# An antibody Fv against yeast POP7

The binder covers a surface of POP7, a subunit of yeast ribonucleases P and MRP, where a loop and a short helix lie beside a strand and a longer, lysine-rich helix.

Target sequence: MALKKNTHNKSTKRVTKHPSLKTLTHKQIHTTIFVKSTTPYVSALKRINKFLDSVHKQGSSYVAVLGMGKAVEKTLALGCHFQDQKNKKIEVYTKTIEVLDEVITEGQADIDMESDVEDDDKETQLKKRAVSGVELRIYV

Starting Fv: VH: QVQLVQSGAEVKKPGASVKVSCKASGYTSTNYLINWVRQAPGQGLEWMGDILYWDGSPQYDKKFQGRVTMTRDTSISTAYMELSRLRSDDTAVYYCARLDLHVYGPGGVMVWGQGTTVTVSS VL: DIQMTQSPSFLSASVGDRVTITCRASQGVYFMFAWYQQKPEKAPKRLIYAADDLQSGVPSRFSGSGSGTEFTLTISSLQPEDFATYYCQQGTSPPGTFGQGTKLEIK

All structures and binding effects here come from computation rather than measurement, and may be mistaken. Numbering is sequential along each chain. Binder residues carry VH or VL, and residues without a prefix are the target's. Each mutant is built on, and compared with, the best design so far, called the incumbent.

## The VH loops and the basic helix

VH Gly105, in CDR-H3, only grazes Thr32. Should we worry that VH G105S might spoil binding?

Result: No, predicted binding is about the same, and the incumbent stays. The serine finds no lasting partner. The binder shifts, and new contacts from VH Asn31 to Thr23 and VH Val103 to Phe34 may offset those VH Tyr104 loses with Thr39 and Arg47.

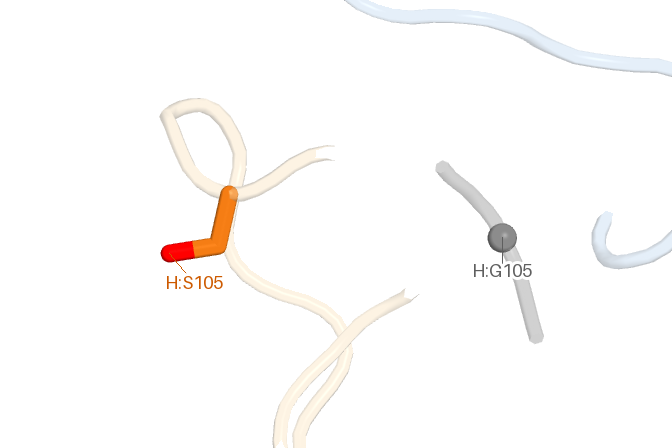
VH G105S, with the old binder overlaid on the new pose, the old side chain gray and the new orange; target residues, otherwise blue, are too distant to draw. The close-ups each come from a single predicted structure, whose polar contacts are dashed; the text counts only contacts that most of the models share.

VH Gln59, in CDR-H2, rests against His26, while VH Tyr104, in CDR-H3, hydrogen-bonds to Thr39 and leans on Arg47. Is there any benefit from VH Q59H + Y104V?

Result: Neither benefit nor harm is predicted, and the pair is dropped. VH His59 still meets His26. Valine gives up the hydrogen bond but nestles among Thr39, Ser43, Ala44 and Arg47, suggesting that nonpolar packing can stand in for the tyrosine hydroxyl.

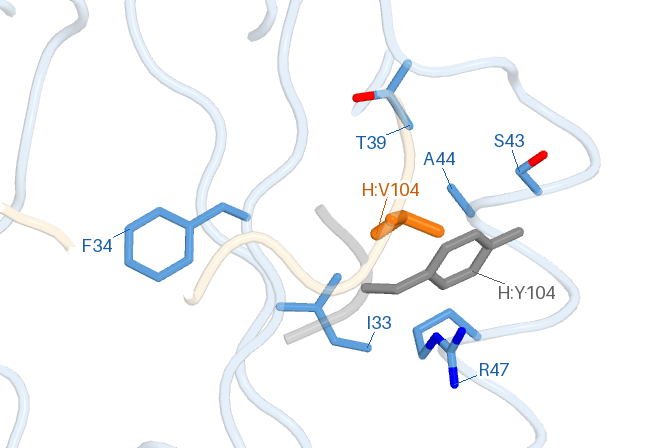
VH Y104V, overlaid in the new pose, with Thr39, Ser43, Ala44 and Arg47.

At the same positions, facing His26 and the Thr39/Arg47 patch, what is the likely effect of VH Q59S + Y104S?

Result: A large predicted loss, so the incumbent stays. No reliable pose emerges. Serine may be too small and polar to maintain the packing, though the two mutations cannot be judged separately.

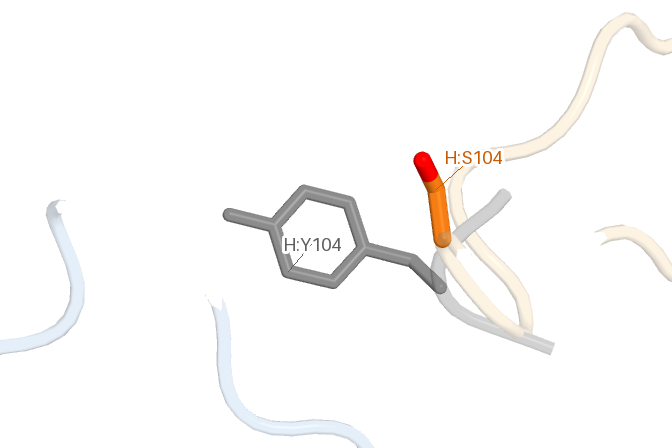
VH Y104S, overlaid in the new pose, with no target residue near enough to draw.

VL Asp53, in CDR-L2, forms a salt bridge with Arg47. Is VL D53E cause for concern?

Result: No, it seems to leave computed binding alone, and is not kept. The longer acid pairs with Lys50 instead, the binder shifts, and VH Tyr104 leaves Thr39. One salt bridge apparently substitutes for another.

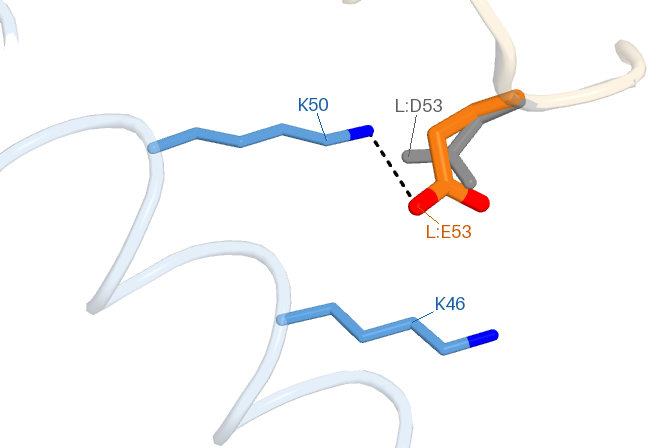
VL D53E, overlaid in the new pose, with Lys46 and Lys50.

## Around His26, Ile29 and His30

VH Leu52, in CDR-H2, lies against Thr25 and His26, and VH Leu101, in CDR-H3, against Ile29. Does binding gain from VH L52H + L101M?

Result: No, the pair is a large predicted liability and is discarded. The binder cannot be placed with confidence. A polar ring and a flexible methionine may fit less snugly than branched leucines, but either could be responsible.

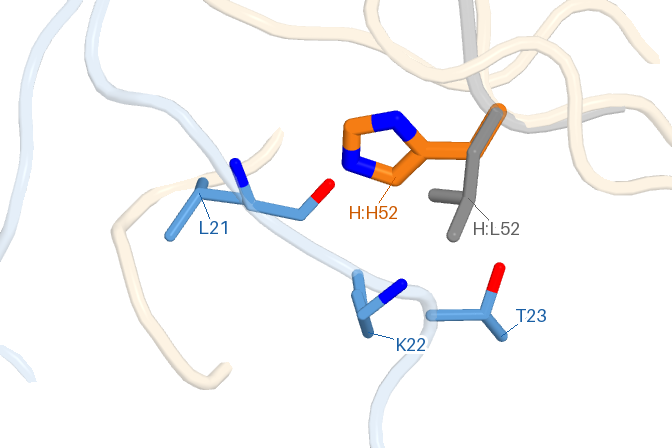
VH L52H, overlaid in the new pose, with Leu21, Lys22 and Thr23.

VL Met32, in CDR-L1, sits against His30. What should we expect from VL M32T?

Result: No real change is predicted, and methionine stays. The shorter threonine scarcely reaches His30. In a shifted pose, VH Tyr104 loses its Thr39 hydrogen bond while VH Gln1 bonds to Asp116, perhaps in compensation.

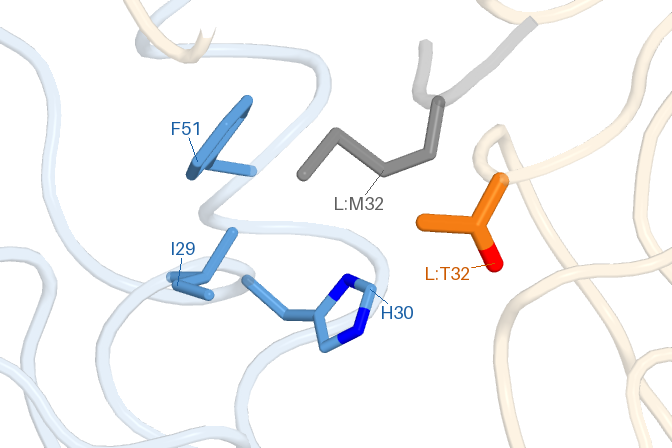
VL M32T with Ile29, His30 and Phe51.

VH Gln59 and VL Met32 touch His26 and His30, respectively. Should we worry about VH Q59T + VL M32H?

Result: Yes, binding is predicted to worsen greatly, and the incumbent stays. Without a dependable pose, contacts cannot explain why. Each position has tolerated another substitution, so the trouble may lie in these particular side chains or their combination.

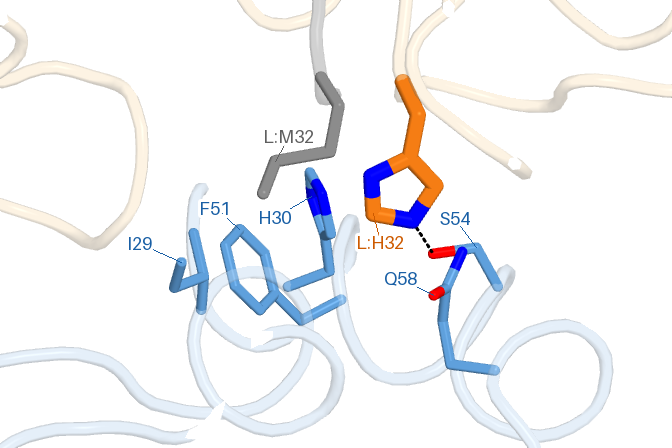
VL M32H with Ile29, His30, Phe51, Ser54 and Gln58.

## Around Ser20 and Phe34

VH His102, in CDR-H3, brushes Pro19 and Phe34, and VL Thr92, in CDR-L3, brushes Gln58. Is there any benefit from VH H102D + VL T92S?

Result: Yes, a large predicted benefit, and this mutant becomes the incumbent. Direct contacts explain little: VH Asp102 only skims Ser20 and Phe34, and VL Ser92 skims Lys57 and Gln58. VH Asn31 gains a hydrogen bond to the Lys22 backbone, while VL Asp53 loses its bridge to Arg47. An acid may suit this basic surface, but neither mutation is tested alone.

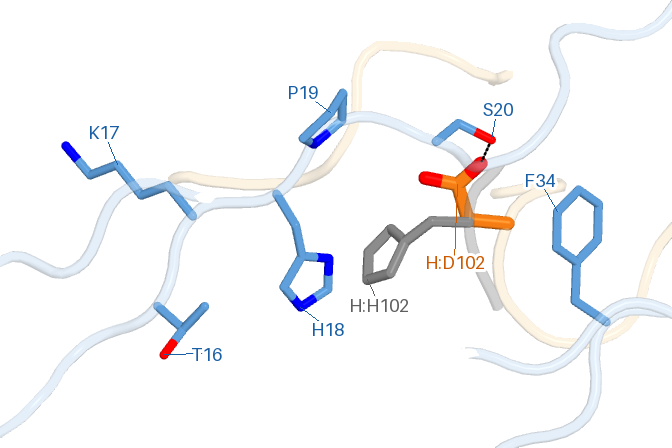
VH H102D with Lys17, His18, Pro19, Ser20 and Phe34.

With VH Asp102 just within reach of Ser20 and Phe34, what is the likely effect of VH D102E?

Result: A predicted gain, giving a new incumbent. Glutamate hydrogen-bonds to Ser20, lies against Phe34 and forms a salt bridge with Lys36. VH Asn31 also gains a bond to the Leu24 backbone. Since the charge is unchanged, the improvement probably comes from the reach of one extra methylene group.

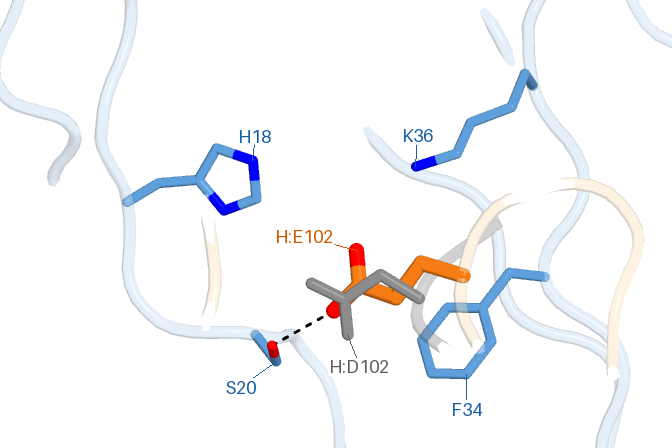
VH D102E with His18, Ser20, Phe34 and Lys36.

VH Thr30, in CDR-H1, makes glancing contact with Ser20 and Thr23. Could VH T30L endanger binding?

Result: No, modelled binding holds level, and threonine stays. Leucine merely grazes Ser20, so its nonpolar bulk seems to go unused. Elsewhere, VH Trp54 gains packing against Leu24, while VH Glu102 loses its salt bridge.

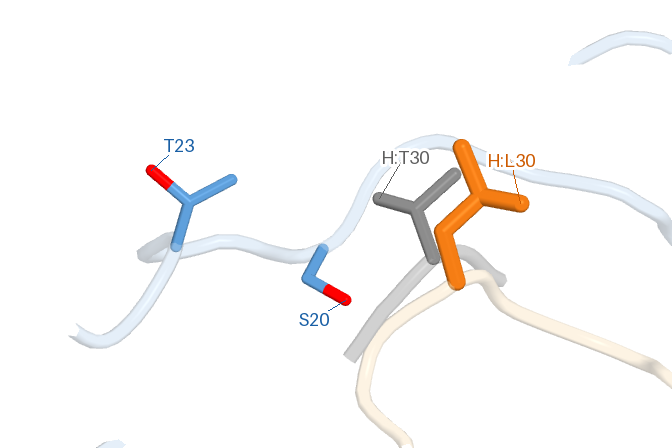
VH T30L with Ser20 and Thr23.

VH Pro58, in CDR-H2, lightly touches His26, while VH Glu102 engages Ser20, Phe34 and Lys36. Does VH P58T + E102D offer any advantage?

Result: None. It is a large predicted liability and is dropped. VH Thr58 remains marginal to His26. Aspartate keeps the Ser20 bond but loses the Phe34 packing and Lys36 bridge, and VH Asn31 loses its bonds to Ser20 and Leu24. This agrees with the earlier preference for glutamate, though removing a rigid proline may add to the cost.

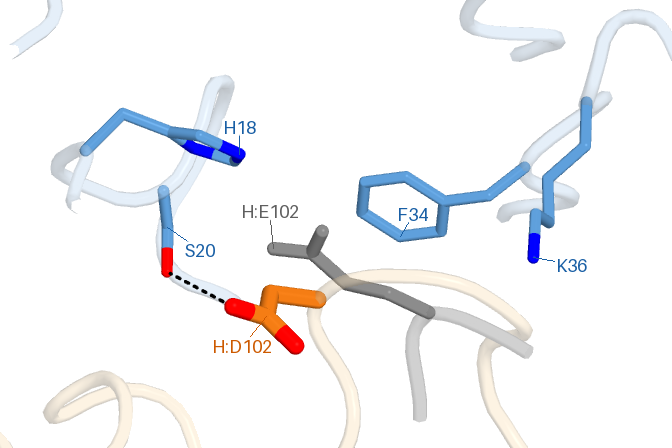
VH E102D with His18, Ser20, Phe34 and Lys36.

## The loop leading into His26

VH Leu101 now rests on Leu24 and Ile29. What is VH L101W likely to do?

Result: Binding is predicted to weaken, so leucine stays. Tryptophan touches Leu21, Ile29 and His30 and hydrogen-bonds to the Ile29 backbone. However, the binder shifts, and VH Asn31 loses its bonds to Ser20, Lys22 and Leu24. The bulky ring seems to make its own contacts at a neighbour's expense.

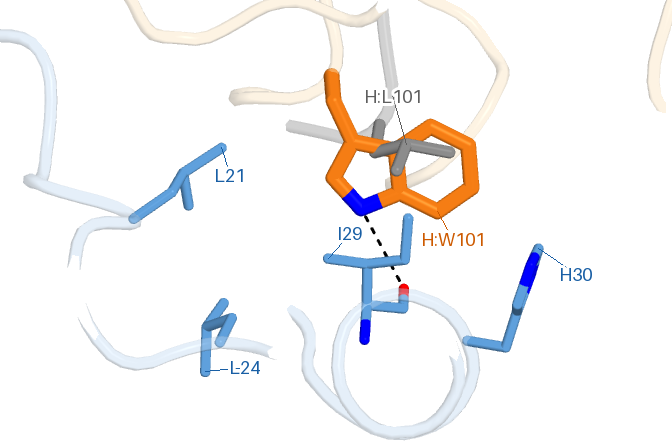
VH L101W with Leu21, Leu24, Ile29 and His30.

In CDR-H2, VH Trp54 covers Thr23 and bonds to the Leu24 backbone, while VH Ser57 brushes His26. Should VH W54D + S57D worry us?

Result: No, predicted binding hardly moves, and the incumbent stays. VH Asp54 still touches Thr23, and VH Asp57 contacts His26, bonding through its own backbone. These and new CDR-H1 contacts with His18 may balance the lost links from VH Asp50 to His26 and VH Glu102 to Lys36.

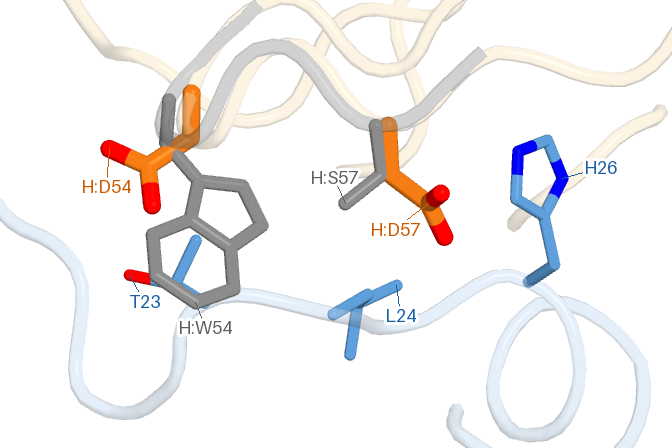
VH W54D + S57D with Thr23, Leu24 and His26.

VH Asn31, in CDR-H1, hydrogen-bonds to Ser20 and the backbones of Lys22 and Leu24. VH Asp50, in CDR-H2, bonds to His26. Is anything gained by VH N31W + D50L?

Result: No, computed binding is far worse, and the pair is discarded. Tryptophan lies against Ser20, Leu21 and Leu24 and bonds to the Pro19 backbone, while leucine hardly meets His26. The original hydrogen bonds vanish and nearby CDR-H2 packing loosens. Bulk seems a poor substitute for these polar groups, although each mutation's share is unknown.

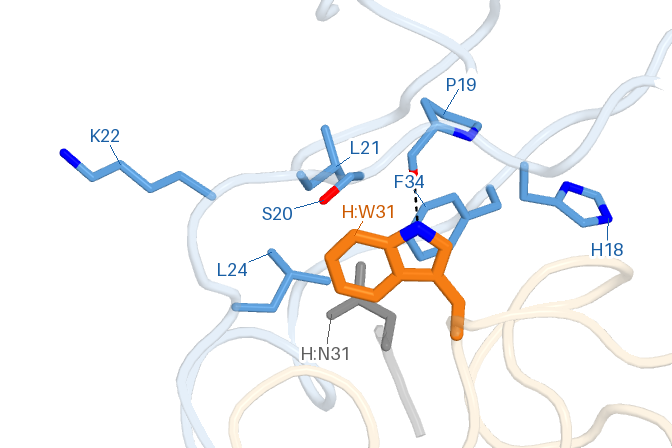
VH N31W with Pro19, Ser20, Leu21, Lys22 and Leu24.

## The VL framework beside Arg47

VL Tyr49, a framework residue bordering CDR-L2, only grazes Arg47. What is the likely effect of VL Y49E?

Result: A slight predicted gain, and the mutant becomes the incumbent. Glutamate forms a salt bridge with Arg47, and VH Tyr104 adds packing against Ile33 and a bond to the Phe34 backbone. VL Phe31 loses Phe51. Charge pairing probably serves this spot a little better than a loosely placed ring.

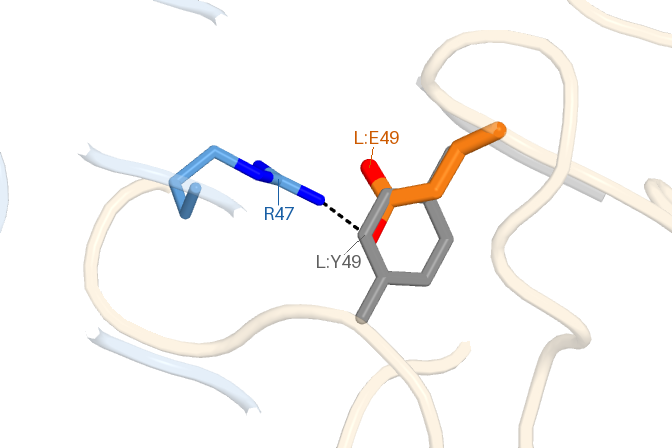
VL Y49E with Arg47.

## The whole interface

The best design carries VH H102E + VL Y49E + VL T92S. It is predicted to bind far better than the start, with a confidently modelled interface.

Final Fv: VH: QVQLVQSGAEVKKPGASVKVSCKASGYTSTNYLINWVRQAPGQGLEWMGDILYWDGSPQYDKKFQGRVTMTRDTSISTAYMELSRLRSDDTAVYYCARLDLEVYGPGGVMVWGQGTTVTVSS VL: DIQMTQSPSFLSASVGDRVTITCRASQGVYFMFAWYQQKPEKAPKRLIEAADDLQSGVPSRFSGSGSGTEFTLTISSLQPEDFATYYCQQGSSPPGTFGQGTKLEIK

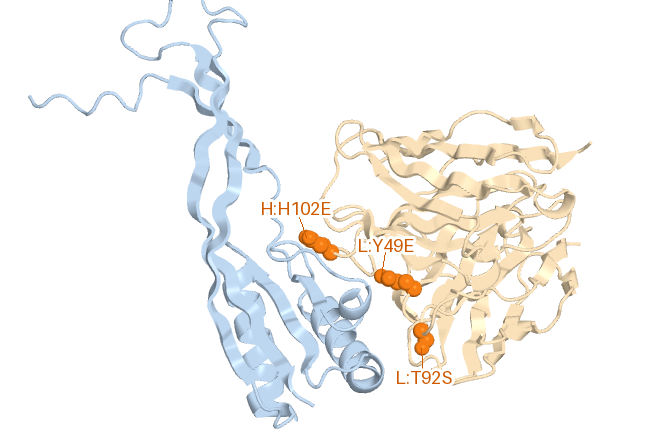
The final complex, with POP7 pale blue, the binder pale orange and side chains that differ from the start as orange spheres.

The predictions favor acids that reach this target's basic residues. At VH 102, glutamate outperforms aspartate and spans Ser20, Phe34 and Lys36, although some mutants lose its salt bridge without penalty. VL Glu49, VL Asp52 and VL Asp53 together meet Arg47 and Lys50.

They also favor keeping a small polar residue, VH Asn31, against the target loop, with VH Leu52 and VH Leu101 supplying moderate nonpolar bulk around His26 and Ile29. VH 104 appears to need a side chain that packs near Thr39 and Arg47, as tyrosine and valine do.

The predictions argue against tryptophan at VH 101. On the weaker evidence of paired mutations, they also discourage serines at VH 59 and VH 104, histidine at VH 52 or VL 32, and hydrophobic replacements for VH Asn31 and VH Asp50.